# Side-chain chemistry at a nanobody interface with NUDT18

A lone tryptophan, carried on a loop, marked the binding site on zebrafish NUDT18, an 8-oxo-dGDP phosphatase. The site also included strands of mixed hydrophobic and polar character and a helix rich in charged residues.

Target sequence: MDSQSSILEENLEKILRGEGLEFDSVAEQVDPVTLRKNVCYIVGAVIFNSKEEVLMVQEAKRECYGRWYLPAGRMEECESILEALQREVREEAGIDCQPITLLLVQEQGPRWVRFIFLAEETGGSLKTTAEADDESLQAHWWDRKSPLPLRAHDILSLIDAGLKYRRNPWFPVTQPVDFPCHVVCQRLFLTFISSRADADDRLWLLMSNNNTSHHPRLPIVVSFRTYISKAVSKLIEDCMPSSYISVHIRGILGVQHNGRIPGKTDGICFNTLVLLENTEEGAEIGSPPSLETDCYRWQEVTNQGLKAKIIERIKDGSVLPFQSL

Starting nanobody: QVQLQESGGGLVQAGGSLRLSCTTSGFKFSYLSMSWFRQAPGEEREFVGAISGSGRQTAYADSVEGRFTISRDNAKNTFYLQMNSLKTEDTAVYYCARDDWGDSYGQTEEYFDYWGQGTQVTVSS

Computed backbone of the complex, before any changes:
């Protein structure tokens, strides 16, 4: 058995399951991001009771005083994403919760990322007006039908995402995993499918060439100044400069974050599923796009079980949405 | 080249049913999510529903859920919108579009580069 091929396959299986990998050094020296200085992470919770009413909090802030919203707030230093979620729900609503899955990640580049969770109530009691403070005035279960003055209507689609997940759950669930990262980046599960009329589809992955590594690694792209999702397009433009390459960001397979050391581990790594398509007419050949660099290479996935899992994940669309705002 | 062609529109009485088809070519249909949108006169395009490449994941706008059903036939590179219990407010031009982001992602028209020419559905009272 080829031990390097077995290591790669094990790592790909971990990513497909929503687990993490130790974060490697990026190819270039990049200064760490710092929470509340050049990155801002927001957590928000969609929580339903047995009547499918959604947990809402009444805002105490002057500019939206008395208006209602989902439990949500900014992540603080030295917190994990899950700890921040549970703290915000407790502070604003008085409720203990257990996260079930991420429903959606929204982003406006590395400076602003919002994590929306489906979660379940596990304890506590609704905050009453007698307990009002700077965080919130009270909490309430909303039937989603009665008039309620909302702070903003953006949460309606988030609530709807929670309802849809409960009816048609995807698996595996997607939860942030405890791995340190110093930048906002994506590890790319970047695929190409070649199809021939008389043969099974062939699956290719883009791999980094690294002279110091004994096994192939998935590419990492770092986000600096623009939407996180656009870093994928930049890599494609640099490596495969053809007007006939379509980039399909399918979604997120996993999220890695730790946050233990402010200014050093405040980054996030998104494990992102990407499908490339060559849209040139008549280009149904069996080869992936040509690479104009030696920094990367195409690796065919020849393990039939793993290939089938990856192809089904692409076709099923059962991935965490990654929305650029 | 990517092509999308809607068909099956027409005039129908309220409470009736209609089935739209979108035939596709020029891309790997079975790997990509597909969406239906609609546009009434003077309105913006509105998301109607989406279906994943495998067909196992679907999403619908609140206004049509329970009444409309999306399905696909990957062997024919075609997907469908079955519309039941039609209402006058369902009157619109219906468009199919290629969804690049998976099942329920991309519910706004700015995420779609490839559209059909549209088919008119008119629901009379």
């Amino acid at each position: 058995m080829d031990s390097q091929s077995s290591i790669l396959e094990e790592n790909l299986e971990k990513i497909l399951r929503g687990e993490g990998l130790e974060f490697d050094s990026v190819a270039e020296q990049v200064d760490p991001v710092t929470l509340r200085k050049n990155v801002c992470y927001i957590v928000g919770a969609v929580i339903f009771n047995s009547k499918e009413e959604v947990l809402m909090v009444q805002e105490a802030k002057r500019e939206c005083y008395g208006r209602w919203y989902l439990p949500a707030g900014r992540m603080e230093e030295c917190e994990s994403i899950l700890e921040a979620l549970q703290r915000e729900v407790r502070e604003e609503a008085g409720i203990d919760c257990q996260p079930i899955t991420l429903l959606l990640v929204q982003e406006q580049g590395p400076r602003w990322v919002r994590f929306i969770f489906l979660a379940e109530e596990t304890g506590g009691s609704l905050k009453t007006t007698a307990e009002a403070d700077d965080e919130s005035l009270q909490a309430h279960w909303w039937d989603r039908k009665s008039p309620l003055p909302l702070r903003a209507h953006d949460i309606l689609s988030l609530i709807d995402a929670g309802l849809k997940y409960r009816r048609n759950p995807w698996f595996p669930v997607t939860q942030p995993v405890d791995f340190p990262c110093h930048v906002v980046c994506q590890r790319l599960f970047l695929t190409f499918i070649s199809s021939r009329a008389d043969a099974d589809d062939r699956l290719w992955l883009l791999m980094s060439n690294n002279n110091t590594s004994h096994h192939p690694r998935l590419p990492i792209v770092v986000s600096f100044r623009t939407y996180i999702s656009k870093a994928v397009s930049k890599l494609i433009e640099d490596c495969m400069p053809s007007s006939y390459i379509s980039v399909h960001i399918r979604g997120i397979l996993g999220v890695q974050h730790n946050g233990r050391i402010p200014g050093k581990t405040d980054g996030i790594c998104f494990n992102t599923l990407v499908l490339l398509e060559n849209t040139e007419e008549g280009a149904e050949i069996g080869s992936p796009p040509s690479l104009e660099t030696d920094c990367y290479r195409w690796q065919e996935v020849t393990n039939q079980g793993l290939k089938a899992k990856i192809i089904e994940r692409i076709k099923d669309g059962s991935v965490l949405p990654f929305q650029s705002l | 080249q990517v092509q999308l062609q809607e068909s099956g529109g027409g005039l129908v009485q309220a409470g009736g049913s209609l089935r739209l088809s979108c035939t596709t070519s020029g891309f790997k249909f079975s790997y990509l999510s597909m969406s239906w949108f609609r546009q009434a006169p003077g309105e913006e395009r509105e998301f109607v529903g989406a279906i994943s490449g495998s067909g196992r994941q679907t999403a619908y706008a609140d206004s049509v859920e329970g009444r409309f059903t999306i399905s696909r036939d990957n062997a024919k590179n075609t997907f469908y919108l079955q519309m039941n219990s039609l209402k006058t407010e369902d009157t619109a031009v219906y468009y199919c579009a290629r969804d690049d982001w998976g099942d329920s992602y991309g519910q706004t028209e700015e995420y779609f580069d490839y559209w059909g020419q549209g088919t008119q559905v008119t629901v009379s009272s």

All structures and outcomes here came from computational prediction, not laboratory measurement. Numbering ran sequentially along each chain rather than by an antibody scheme.

In the starting model, the nanobody's CDR1 lay against target I193, H248 and the helix bearing K315. CDR2 met target E312, K315 and D316, while CDR3 reached target H248, I249, E277 and Q323. Every substitution was made in the nanobody, and each mutant was compared with the parent, meaning the best design up to that point.

## 1. Y31E and W101M

Binder Y31, in CDR1, rested against target I193, I311, I314 and K315 and hydrogen-bonded to D201. Binder W101, in CDR3, touched target I249. According to the structural model, replacing both greatly decreased binding, and the parent was kept.

The mutant could not be placed reliably on the target. Losing two aromatic rings and bringing a carboxylate toward isoleucines was plausibly costly, but the effects could not be separated.

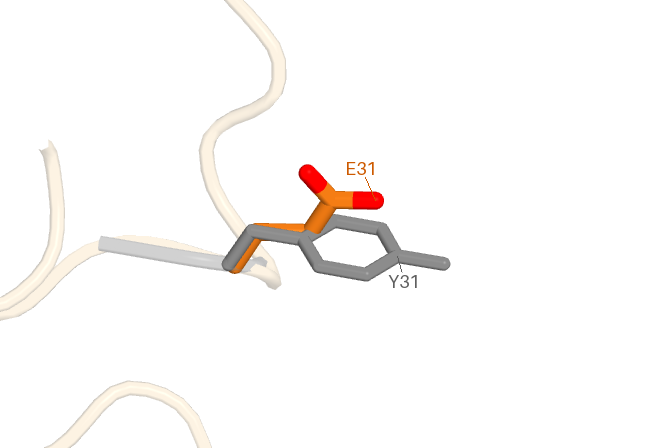
Y31E is shown with the old binder laid onto the new pose, the old side chain gray and the new orange; target residues, blue in the close-ups, were too distant to draw. Throughout, dashed lines are the polar contacts of just the one model drawn; the text goes by what most predictions agree on, which may be fewer bonds.

## 2. S52Y and D100M

In CDR2, S52 touched target D316 and hydrogen-bonded to its backbone. In CDR3, D100 hydrogen-bonded to target H248. The predicted effect of the pair on binding was neutral, and neither was retained.

Y52 still lay against target D316 without the hydrogen bond, and M100 only grazed target H248 and I249. Binder Q57 took up a bond to the D316 backbone, perhaps compensating.

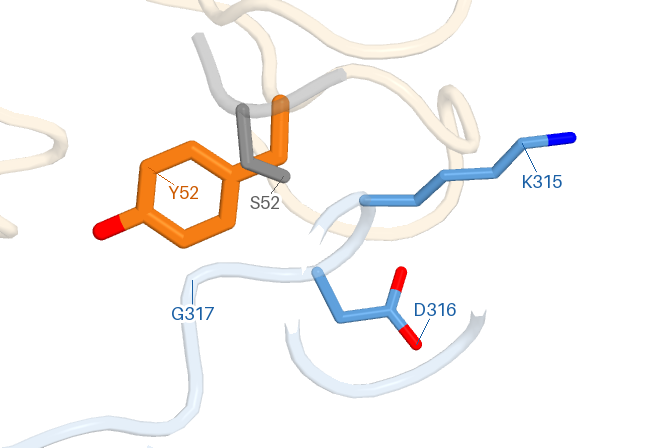
S52Y is shown with target K315, D316 and G317.

## 3. Q57R and D100I

Q57, in CDR2, only brushed target N168, D316 and S318, while binder D100 held its bond to target H248. In this mutant, interaction with the target was predicted to be strongly favoured, and it became the parent.

R57 hydrogen-bonded to the backbone of target N168 and P169 and lay against W170, D316 and S318. I100 made only glancing contacts. Arginine's long reach and multiple donors suit exposed loop carbonyls, which suggested an explanation, although neither substitution was tested alone.

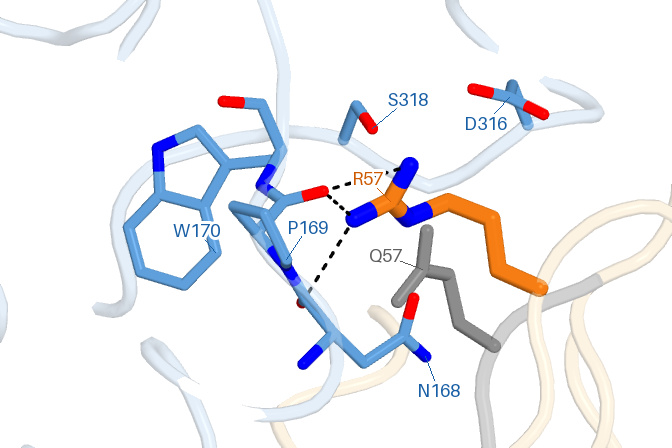
Q57R is shown with target N168, P169, W170, D316 and S318.

## 4. L32A

L32, in CDR1, leaned on target H248. According to the model, shortening it to alanine decreased binding, so leucine stayed.

A32 had no stable contact with the target. A methyl group was probably too short to reach the strand, and new hydrogen bonds elsewhere did not make up the difference.

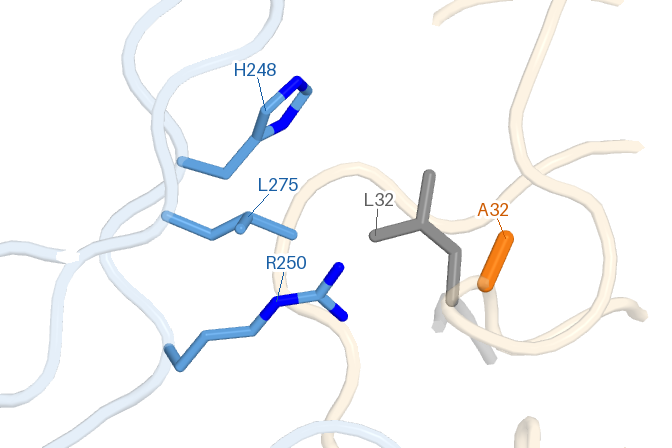
L32A is shown with target H248, R250 and L275.

## 5. S33D

The neighbouring CDR1 residue, S33, scarcely reached target R250. Judged against the parent, the computed effect of aspartate was neutral, and it was not adopted.

D33 formed a salt bridge with target R250, but the backbone of binder Y31 lost its hydrogen bond to that same arginine. One polar contact may simply have replaced another.

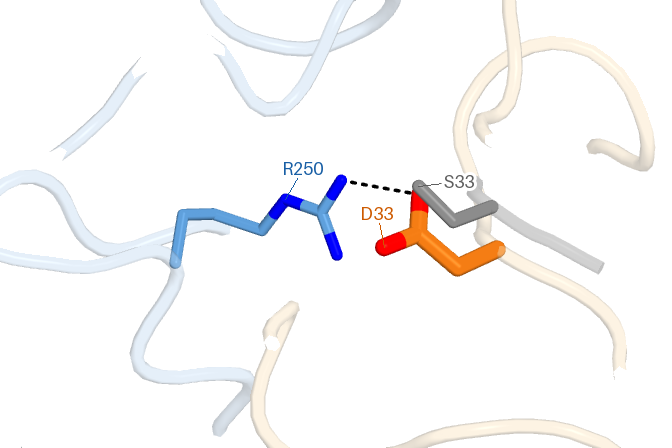
S33D is shown with target R250.

## 6. L32H

Histidine replaced the CDR1 leucine that rested on target H248. Interaction was predicted to be essentially unaffected, and the parent stood.

H32 preserved the contact with target H248 and added a hydrogen bond to R250. That bond may only have repaid the cost of stripping water from a polar ring.

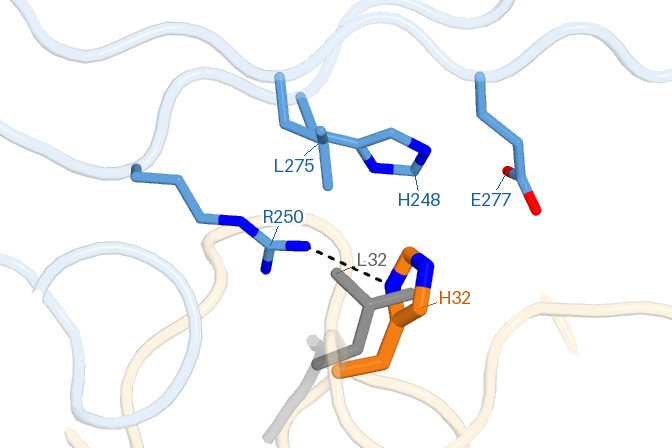
L32H is shown with target H248, R250, L275 and E277.

## 7. L32Y

The same leucine, still against target H248, was changed to tyrosine. According to the structural model, this increased binding, and L32Y was carried forward.

Y32 pressed against target H248 and R250 and hydrogen-bonded to H248 and E277. The series suggested that both bulk and reach mattered. Alanine lost the contact, leucine and histidine maintained it, and tyrosine offered a broader surface with a hydroxyl that reached the glutamate.

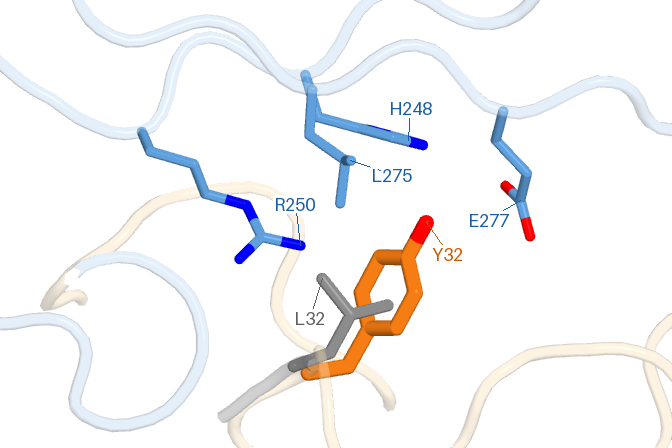
L32Y is shown with target H248, R250, L275 and E277.

## 8. Y31Q and D103W

Binder Y31 sat among target I193, I311, I314 and K315, bonded to D201. D103, in CDR3, touched and hydrogen-bonded to target W170. The predicted effect of the pair was a reduction in binding, and both were dropped.

Q31 touched target I193 and L275 but gave up D201 and the helix. W103 lay against target W170 and G317. Loss of the tyrosine ring was a likely cause, though a penalty from the tryptophan could not be excluded.

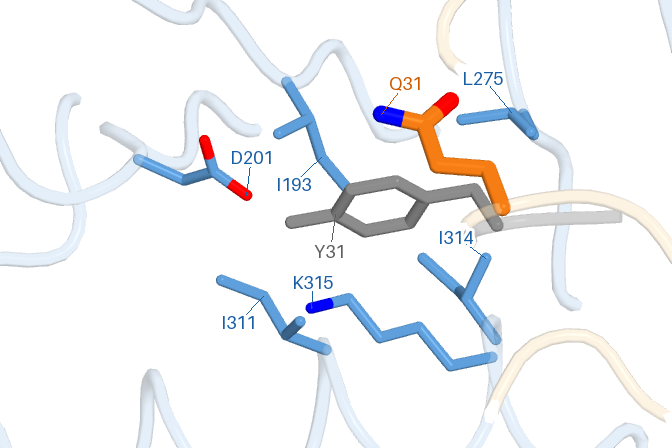
Y31Q is shown with target I193, D201, L275, I311, I314 and K315.

## 9. K28Q and D103H

K28, in CDR1, lay along target I193, and binder D103 was bonded to target W170. With both replaced, interaction was predicted to be favoured, and this mutant became the parent.

Q28 stayed against target I193 and added hydrogen bonds to its backbone and to S195. H103 left target W170 for P321. An amide can both donate and accept hydrogen bonds, which may have suited this strand and loop, but the gain belonged to the pair.

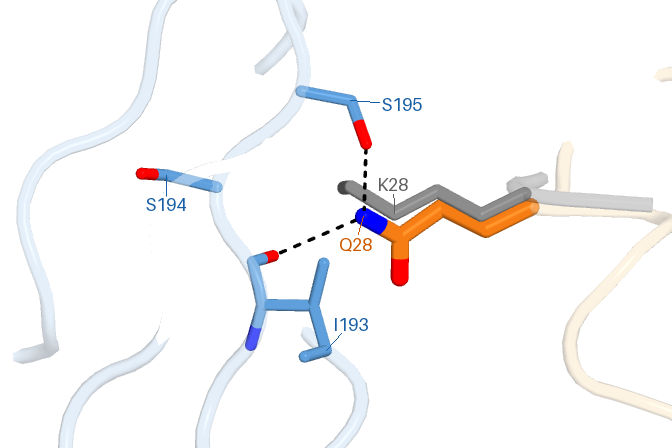
K28Q is shown with target I193, S194 and S195.

## 10. Y105M and D113N

Both positions were in CDR3, where Y105 contacted target A161, W170 and P321, and D113 skimmed target H248. According to the model, the substitutions left binding about the same, and neither was kept.

M105 only grazed target K164, and N113 had no lasting contact. The tyrosine's contacts apparently mattered little, or were offset by new CDR2 contacts with target N168 and D316.

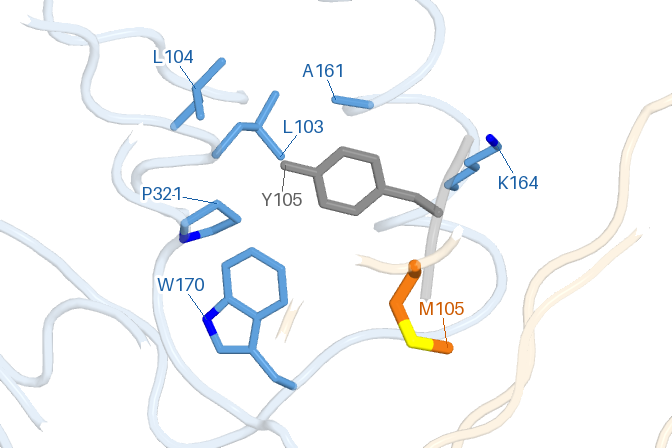
Y105M is shown with target L103, L104, A161, K164, W170 and P321.

## 11. Q107F

Q107, in CDR3, had no consistent partner on the target. The computed effect of phenylalanine on binding was neutral, leaving the parent unchanged.

F107 settled against target K164. A ring resting on one flexible lysine probably buried too little surface to matter.

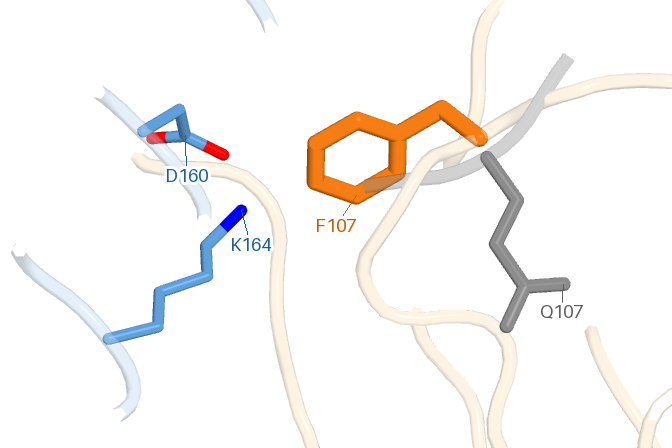
Q107F is shown with target D160 and K164.

## 12. Y105I

Binder Y105, against target A161, W170 and P321, was now replaced alone. Interaction was predicted to be largely unaffected, and tyrosine remained.

I105 contacted target K164 instead. Together with the methionine mutant, this suggested a tolerant position that did not require an aromatic ring.

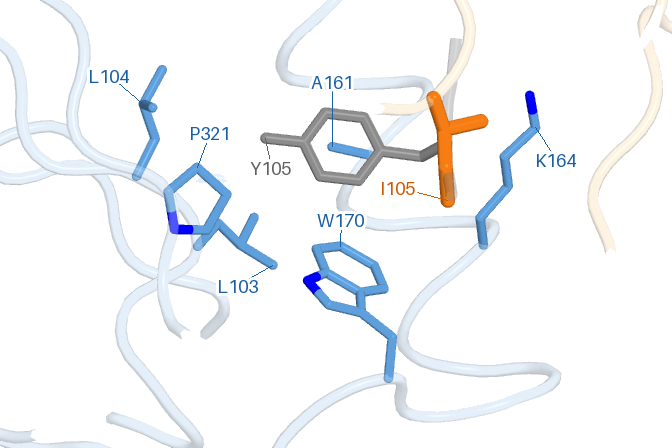
Y105I is shown with target L103, L104, A161, K164, W170 and P321.

## 13. Y31R

Arginine replaced the CDR1 tyrosine that spanned target I193, D201, I311, I314 and K315. According to the structural model, binding decreased sharply, and the parent was retained.

R31 abandoned the helix, hydrogen-bonding to target S195 and the I193 backbone and forming a salt bridge with E277. Binder Q28 lost its own contacts with I193 and S195, apparently displaced. This single substitution supported what the glutamate and glutamine mutants had implied: polar contacts were a poor exchange for a ring seated among isoleucines.

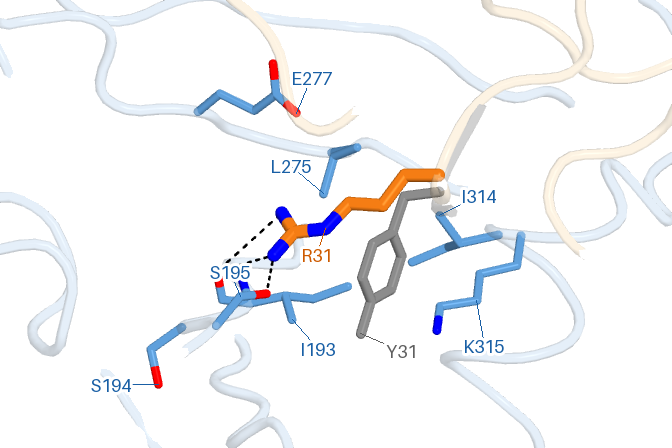
Y31R is shown with target I193, S194, S195, L275, E277, I314 and K315.

## 14. Q28M

Binder Q28 touched target I193 and hydrogen-bonded to its backbone and to S195. Against the parent, the predicted effect of methionine was a reduction in binding, so glutamine stayed.

M28 touched both target residues but bonded to neither. Because the two side chains are similar in size, the loss pointed to the amide's hydrogen bonds.

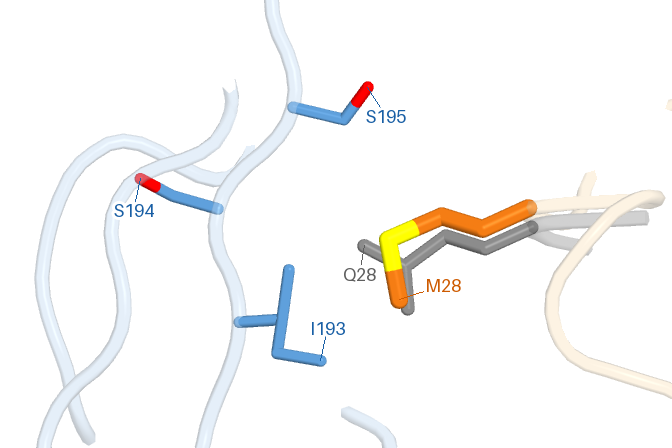
Q28M is shown with target I193, S194 and S195.

## The best design and what the target favoured

The best design carried K28Q, L32Y, Q57R, D100I and D103H. It had a confidently modelled interface and was predicted to bind far better than the starting nanobody.

Final sequence: QVQLQESGGGLVQAGGSLRLSCTTSGFQFSYYSMSWFRQAPGEEREFVGAISGSGRRTAYADSVEGRFTISRDNAKNTFYLQMNSLKTEDTAVYYCARDIWGHSYGQTEEYFDYWGQGTQVTVSS

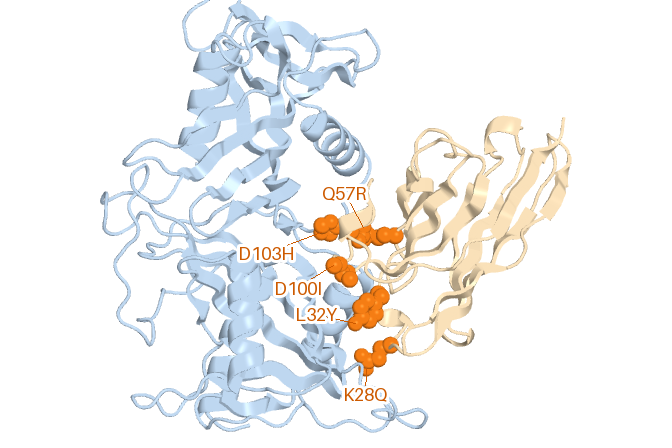
The final complex is shown with the target pale blue, the binder pale orange and the side chains that differ from the start as orange spheres.

The clearest preferences lay in CDR1. The predictions favoured tyrosine at binder position 31, between target I193 and the helix, and another at 32, covering target H248 and R250 while reaching E277. At 28 they favoured glutamine, bonded to target S195 and the I193 backbone.

Binder R57 with I100, and H103 with Q28, were favoured as pairs, with R57 finally resting on target W170. Binder G53, S54 and R56 held the target's charged helix, and binder R98 paired with target E277, although these four were never varied.

Binder positions 33, 105 and 107 tolerated the substitutions tried but gained nothing, so an added contact was not enough in itself. The predictions argued against a charged or flexible polar side chain at 31, a very small one at 32, and one unable to hydrogen-bond at 28.